Researcher: Which surface does this 88-residue minibinder cover on its target, a DUF4919 domain-containing protein from Bacteroidota?

Target: MKKLLTLAFILSMSILLKAQEGLKIDYSEIKAKVEDKNSSTYYPILLQRFNDFDSTLTIDEYALIYYGFSFQDDYLKNQPDERALNKLQKEENYEGLILEAKKILLVNPVSLKANDCLIDALQETGRPETEWKKYQDRFRAIRRVIASSGNGMSCESAYKVIYVSDEYNMIYTYFDVEKVHSQKLSGLCDQFEVDPTEYLPSKVVFFDISRKLLRQEELRK

Starting binder: MSFDDDDDPFVSRYDRLQSSSGEGGREGRRAYRRRRRRRMSDNVTVTISRSPDDPDKYDITFEFEGEYDNYEALHDLALSLRLALEDQ

Backbone model:
Amino acid sequence: MKKLLTLAFILSMSILLKAQEGLKIDYSEIKAKVEDKNSSTYYPILLQRFNDFDSTLTIDEYALIYYGFSFQDDYLKNQPDERALNKLQKEENYEGLILEAKKILLVNPVSLKANDCLIDALQETGRPETEWKKYQDRFRAIRRVIASSGNGMSCESAYKVIYVSDEYNMIYTYFDVEKVHSQKLSGLCDQFEVDPTEYLPSKVVFFDISRKLLRQEELRK
Amino acid sequence: MSFDDDDDPFVSRYDRLQSSSGEGGREGRRAYRRRRRRRMSDNVTVTISRSPDDPDKYDITFEFEGEYDNYEALHDLALSLRLALEDQ
Repeated sequence: MKKLLTLAFILSMSILLKAQEGLKIDYSEIKAKVEDKNSSTYYPILLQRFNDFDSTLTIDEYALIYYGFSFQDDYLKNQPDERALNKLQKEENYEGLILEAKKILLVNPVSLKANDCLIDALQETGRPETEWKKYQDRFRAIRRVIASSGNGMSCESAYKVIYVSDEYNMIYTYFDVEKVHSQKLSGLCDQFEVDPTEYLPSKVVFFDISRKLLRQEELRK
Repeated sequence: MSFDDDDDPFVSRYDRLQSSSGEGGREGRRAYRRRRRRRMSDNVTVTISRSPDDPDKYDITFEFEGEYDNYEALHDLALSLRLALEDQ
């Protein structure tokens, strides 16, 4: 019995391993897809499936949902404000944290910080696994999209994100980094100096933050 | 059983902590959060320098004594400064 369940799990992990082959992130292609009103990739359609926790979403569709948010009108208006979440978590006010995280997710469903905090608070308040697991599934899916978008070794092959807060979520929770020594904004990339880990065996990691930088430059004009 | 969850390339240590059940899992998540909170700092040093690749462009370096609690806003302010300097 357990050997059969173990074999099924190993086969599932092998399928997921193949699915982690690199994603090519082309922002002009993403924009075209999410703005095509005649396609199943039209952003309101994808977003509704995301908000409904549709278990059939593929990694490519999660990529469209995450990066496509950077082309929505409210992208920068609704960027994460981590301070309220951090304060509530520090105070261990988990009921307040649920409310604040859900408030943020109403207007920014792809926020890694808000999804992460919500999972934590639901767990700490004893909510059933079915309630927090769905947020975990999409949190992990977005992080996998980011991890698949590059190798982090240069600006040209950087991991691609739409928020600075997502760089820090990846660094601390995906790459298991303990300490960031410095962050350098140069051109369209953030370069981080860190202590290497089992999951990031380099002192340096690059994130491409170009969608945010270019959008902020446009708004300044 | 031939696989080891600790060696699973699809799942980070944080993911395993987040999925861990029972007292050990909860304790692991609480320990992680305590370590992060202890690293919080009110101080960041911001250095503005000319880019080595283009003397008309600027690099902005942030140095932290620990974690900072509003990276997005700090980055926004720094970018605004960079844009102002480069528009001259």

Modeller: It covers a broad, charge-rich helical face and the neighbouring strand from H181 to S186. All structures and binding outcomes here are computed predictions, not measurements.

Researcher: Take D to E at binder position 76 and R to F at 82, in helix 3. D76 pairs with target K212 and hydrogen-bonds to Q79 and Q216; R82 contacts target L185 and the G187 backbone. Should I prioritize this design?

Modeller: No, predicted binding falls sharply. E76 loses the Q79 bond, and F82 touches G187 without hydrogen-bonding. Either lost bond could be responsible.

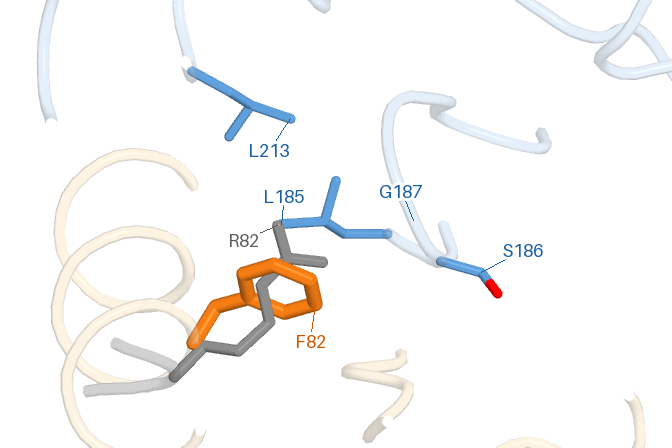
R to F at 82 near target L185, S186, G187 and L213, with the old side chain gray, the new orange and target residues blue. Dashes in these pictures mark polar contacts in a single prediction; a bond that most other predictions lack is treated as absent in the text.

Researcher: Binder I60, in strand 2, pairs backbones with target L185. With I to V at position 60, does the binder hold on as well?

Modeller: Yes, just as well in the prediction. The pairing survives, probably because valine also suits a strand.

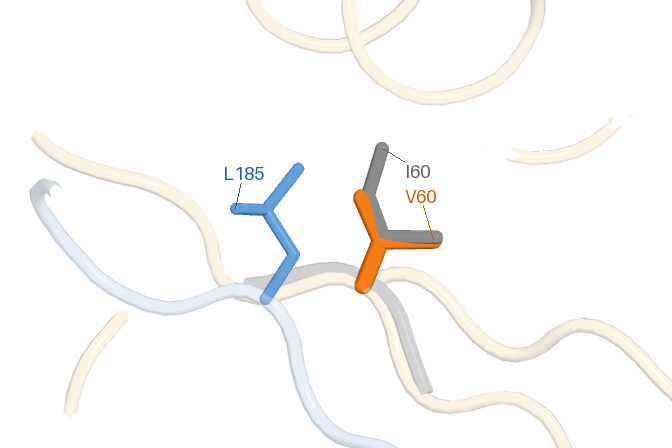
I to V at 60, beside target L185.

Researcher: Binder loop residue Y68 has no lasting target contact. Does Y to P at position 68 tighten binding?

Modeller: No, modelled binding is essentially unchanged. Proline also stays clear of the target.

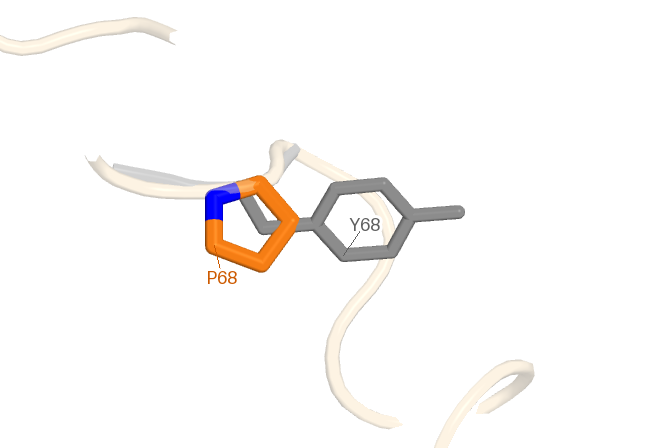
Y to P at 68, with no target residue close enough to draw.

Researcher: In helix 2, R33 lies against target Q89 and forms salt bridges with D120 and E124; loop residue N70 rests on target R83. What do R to S at position 33 and N to M at 70 do to affinity?

Modeller: They lower predicted affinity. Serine loses those contacts, and methionine only grazes R83. Leaving the acidic patch without R33 is a plausible cause, though neither substitution is isolated.

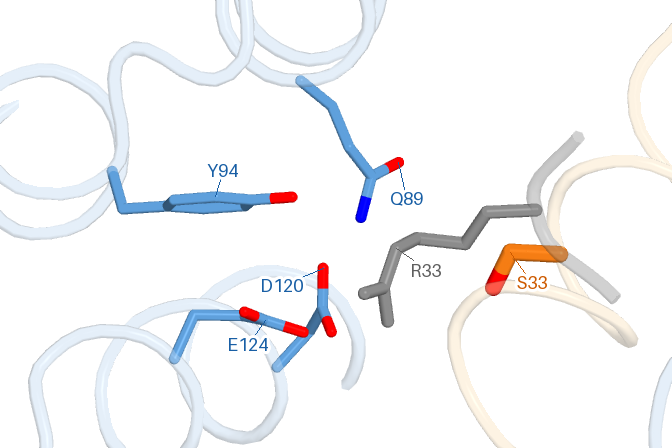
R to S at 33, with target Q89, Y94, D120 and E124.

Researcher: Should I prioritize D to N at position 42 with E to R at 63? Loop residue D42 has no stable target partner, and E63 in strand 2 skims target H181 and S182.

Modeller: There is no particular reason to; computed binding is unchanged. R63 gains a salt bridge to target E193, perhaps offset by contacts lost elsewhere.

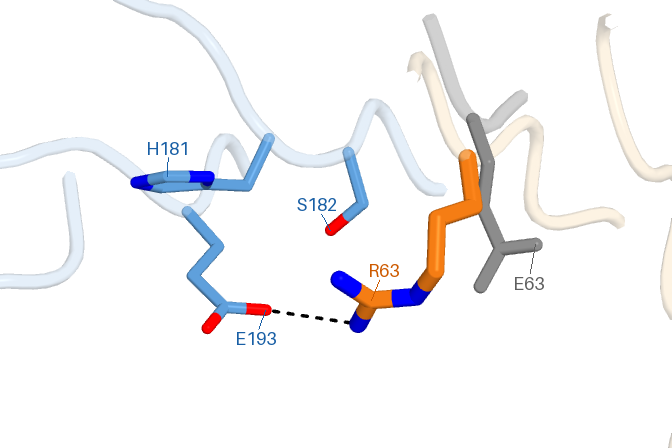
E to R at 63, with target H181, S182 and E193.

Researcher: In helix 3, Y71 leans on target Y168, and L83 on target E217 and R220. With Y to N at position 71 and L to D at 83, does the binder hold on as well?

Modeller: Yes, it is predicted to. N71 still meets Y168, and its backbone bonds to target E82, while D83 pairs with R220. These polar contacts may compensate for the smaller side chains.

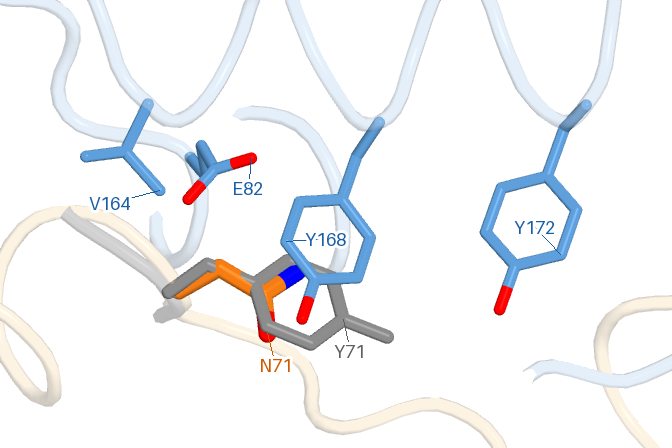
Y to N at 71, with target E82, V164, Y168 and Y172.

Researcher: Loop residue S51 brushes target S186, and T61 in strand 2 brushes target S182 through K184. Do S to Q at position 51 and T to E at 61 tighten binding?

Modeller: No, expected binding stays about level. Q51 remains peripheral and E61 settles against S182, apparently adding little.

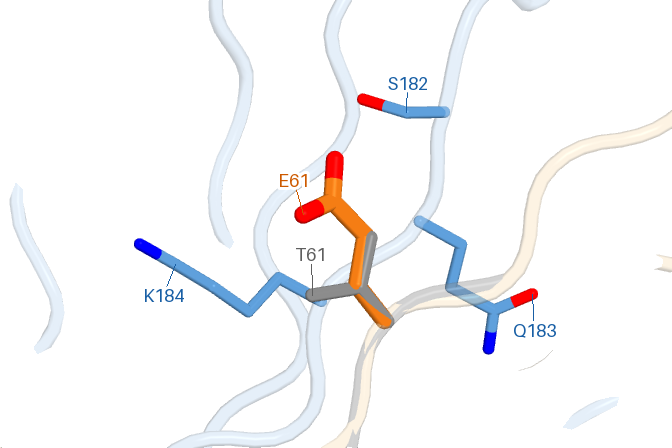
T to E at 61, with target S182, Q183 and K184.

Researcher: S12, just before helix 1, bonds to the target's T173 backbone and touches Y174. What does S to T at position 12 do to affinity?

Modeller: It raises predicted affinity, and this replaces the start as the working design. Threonine keeps those contacts, bonds to the Y174 backbone and reaches target Y199, as does the backbone of binder R13. Its extra methyl probably improves the fit while the hydroxyl keeps bonding.

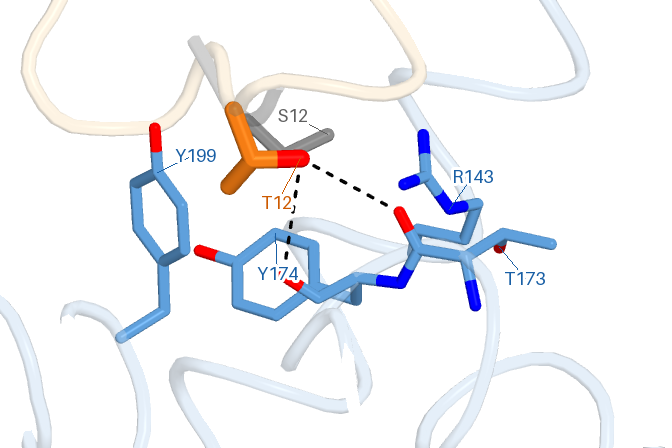
S to T at 12, with target R143, T173, Y174 and Y199.

Researcher: Should I prioritize D to N at position 15 with T to N at 61? D15, in helix 1, forms salt bridges with target R140 and R143; T61 grazes target Q183 and K184.

Modeller: No, predicted binding falls. N15 bonds to target Q136 instead, N61 meets K184, and binder F10 loses its packing. Removing the charge facing those arginines seems the likelier cause, though the substitutions come together.

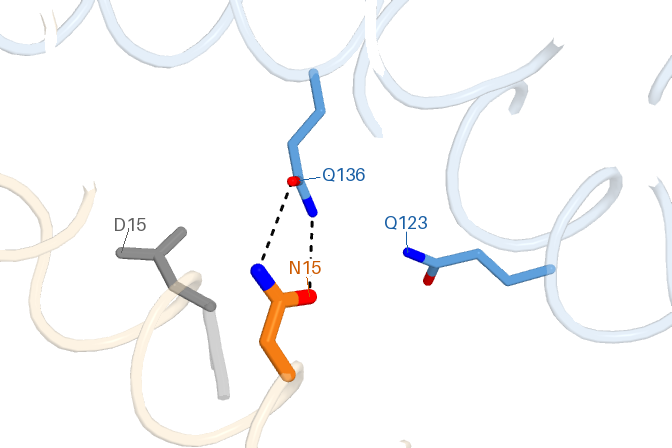
D to N at 15, with the old binder overlaid on the new pose near target Q123 and Q136.

Researcher: Y32, in helix 2, bonds to the target's Y172 backbone. With Y to W at position 32, does the binder hold on as well?

Modeller: Yes, equally well as modelled. Tryptophan lies against target Y172 and T173 and bonds to D176, while binder R33 loses its salt bridge to target E124. It looks like an even trade.

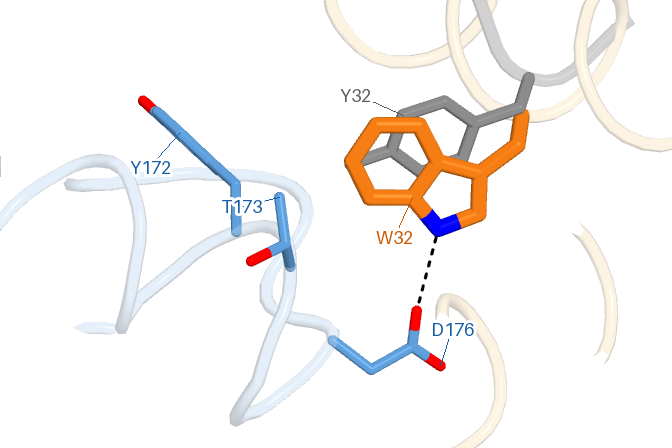
Y to W at 32, with target Y172, T173 and D176.

Researcher: R29, in helix 2, hydrogen-bonds to target Q123, and Y71 rests on target Y168. Do R to E at position 29 and Y to K at 71 give tighter binding than the working design?

Modeller: No, computed binding is weaker. K71 keeps Y168, reaches target V164 and pairs with E82, but E29 disengages. An acid may be unwelcome near target E124, although the lysine could also contribute.

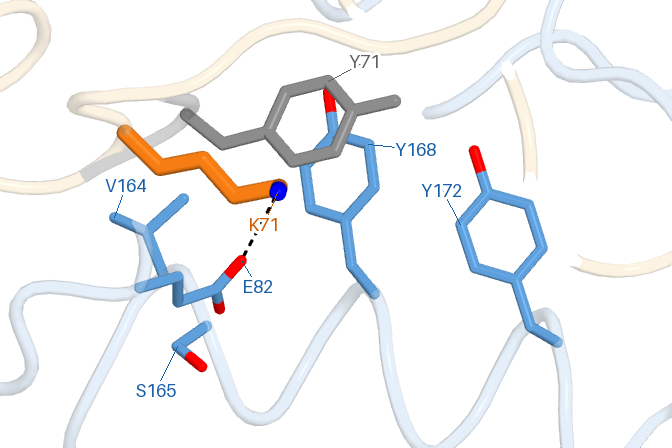
Y to K at 71, with target E82, V164, S165, Y168 and Y172.

Researcher: N70 touches target R83. H75, in helix 3, sits against target V164 and L185 and bonds to D190. What do N to D at position 70 and H to F at 75 do to affinity?

Modeller: They raise predicted affinity, and both join T12 in the working design. F75 gives up the D190 bond but extends its packing to target K212 and L213. D70 lies against target E82 and R83, despite nearby negative charges, and binder D69 now pairs backbones with R83. Better nonpolar packing, a better seated loop or both could explain the gain.

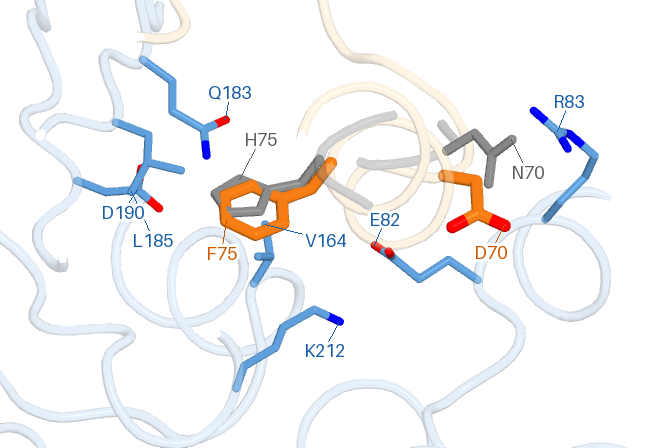
H to F at 75 and N to D at 70, with target E82, R83, V164, L185, D190 and K212.

Researcher: Should I prioritize S to T at position 2, where the binder's tail makes no lasting target contact?

Modeller: Not especially; expected binding is unchanged. Threonine finds no partner either.

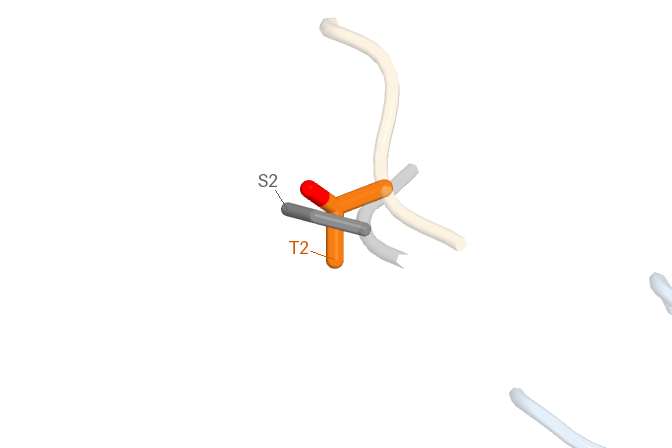
S to T at 2, with no target residue within drawing range.

Researcher: Loop residue F10 covers target R144 and A147. Y71 now contacts target Y168 and Y172, and its backbone bonds to target E82. With F to D at position 10 and Y to P at 71, does the binder hold on as well?

Modeller: No, it is predicted to hold less well. D10 pairs with R144 but leaves A147, and P71 retains only Y168. Proline lacks a backbone amide hydrogen, which probably costs the E82 bond, but losing F10 may matter too.

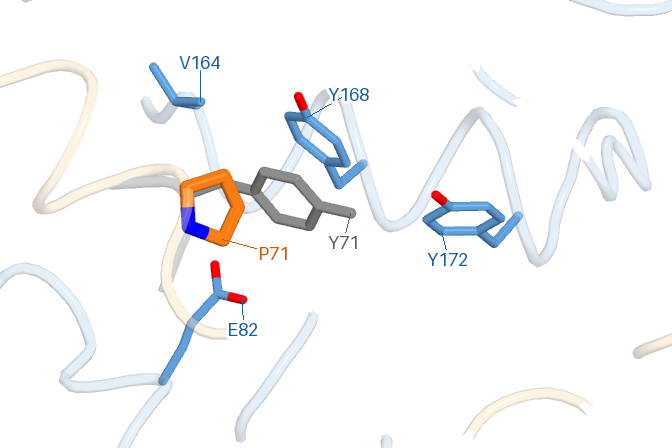
Y to P at 71, with target E82, V164, Y168 and Y172.

Researcher: Loop residue D69 meets target R83 through packing, a salt bridge and backbone pairing, and its backbone bonds to target N86. Does D to V at position 69 tighten binding?

Modeller: No, modelled binding weakens. Only the N86 bond remains, suggesting that aspartate's charge helps anchor this loop on R83.

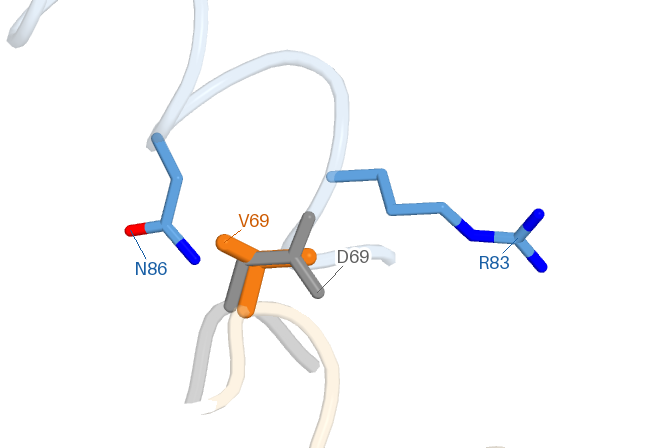
D to V at 69, with target R83 and N86.

Researcher: What do D to V at position 5 and Y to P at 71 do to affinity? Tail residue D5 pairs with target R140, and Y71 engages target E82, Y168 and Y172.

Modeller: They lower predicted affinity greatly. Valine loses R140, proline again keeps only Y168, and binder D69 loses its backbone pairing with target R83. Damage at separate sites may add up.

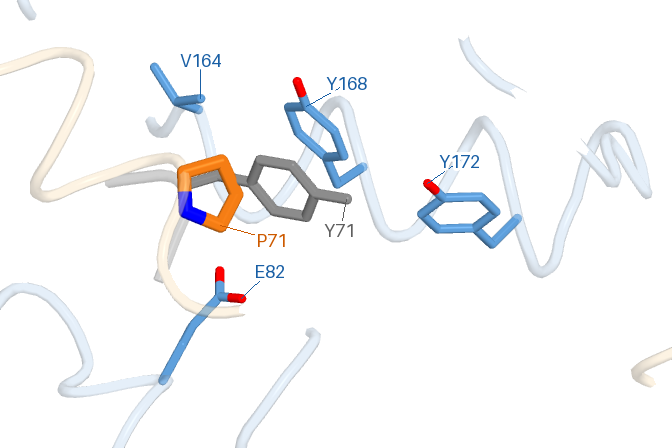
Y to P at 71, near target E82, V164, Y168 and Y172.

Researcher: Should I prioritize Y to P at position 68 on the current working design, where Y68 lightly touches target R83 and N86?

Modeller: No, computed binding falls, though this substitution is neutral in the starting binder. P68 has no lasting contact, and binder E65 loses its backbone bond to target K179. The contacts explain little; perhaps the more engaged loop now tolerates proline's rigidity poorly.

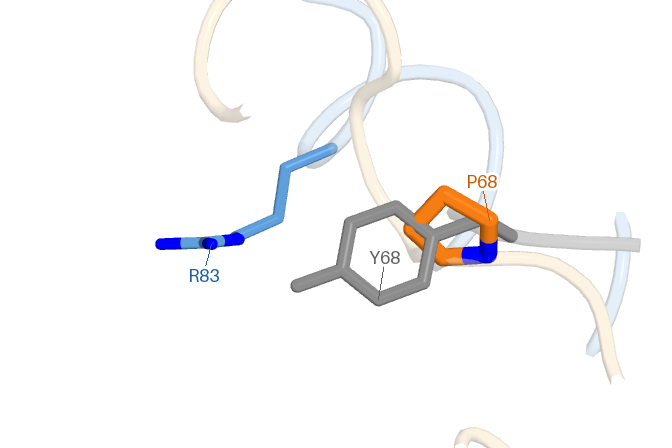
Y to P at 68, beside target R83.

Researcher: S19, in helix 1, hydrogen-bonds to target Q136 and R140, and Y71 still meets target E82, Y168 and Y172. With S to A at position 19 and Y to P at 71, does the binder hold on as well?

Modeller: No, its predicted hold is far weaker. Alanine merely brushes Q136, proline keeps only Y168, and binder D15 loses its R140 salt bridge. The missing hydroxyl may compound the proline's losses.

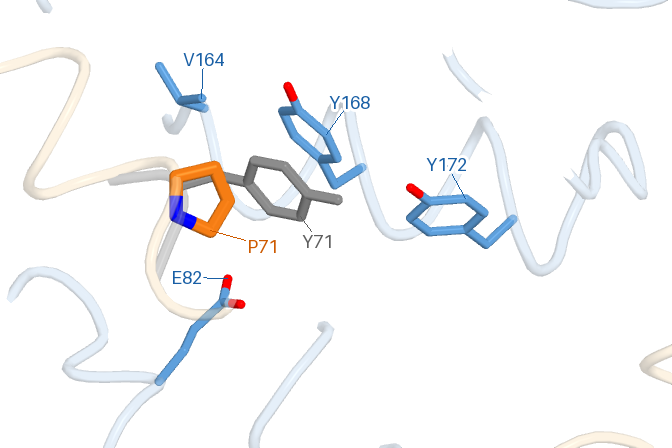
Y to P at 71, among target E82, V164, Y168 and Y172.

Researcher: Which design is best overall?

Modeller: The predictions favor the one with S to T at position 12, N to D at 70 and H to F at 75, whose interface is modelled with confidence.

Final binder: MSFDDDDDPFVTRYDRLQSSSGEGGREGRRAYRRRRRRRMSDNVTVTISRSPDDPDKYDITFEFEGEYDDYEALFDLALSLRLALEDQ

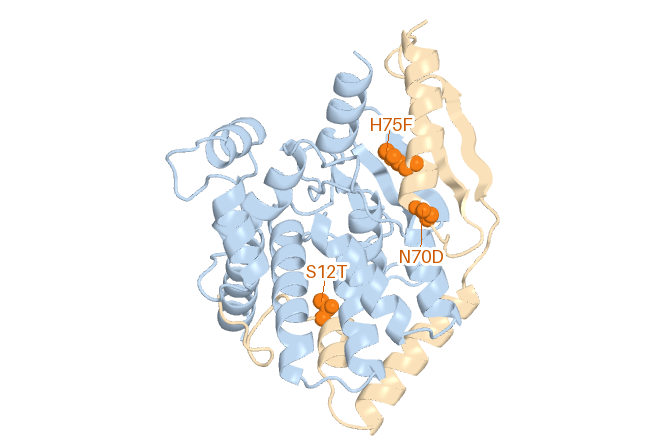
The whole final complex, with the target pale blue, the binder pale orange and side chains that differ from the start as orange spheres.

Researcher: What does this target want from a binder?

Modeller: The predictions favor threonine at binder position 12, against target Y174 and Y199, and phenylalanine at 75, against target V164, L185 and L213, together with aspartate at 70. They also favor matched charges, most directly aspartate at 69 for target R83. Paired substitutions suggest keeping acids at 5 and 15 for the target arginines around R140, aspartate at 76 for target Q79 and K212, arginines at 29 and 33 for the target's D120 to E124 patch, arginine at 82, serine at 19 and phenylalanine at 10. Strand 2 pairs with the target through its backbone and tolerates several side-chain changes.

The predictions argue against stripping those charges and hydrogen bonds, and against proline at 68 once the loop is seated on target R83. Proline at 71 also looks best avoided: it never appears alone, but every design carrying it has weaker predicted binding.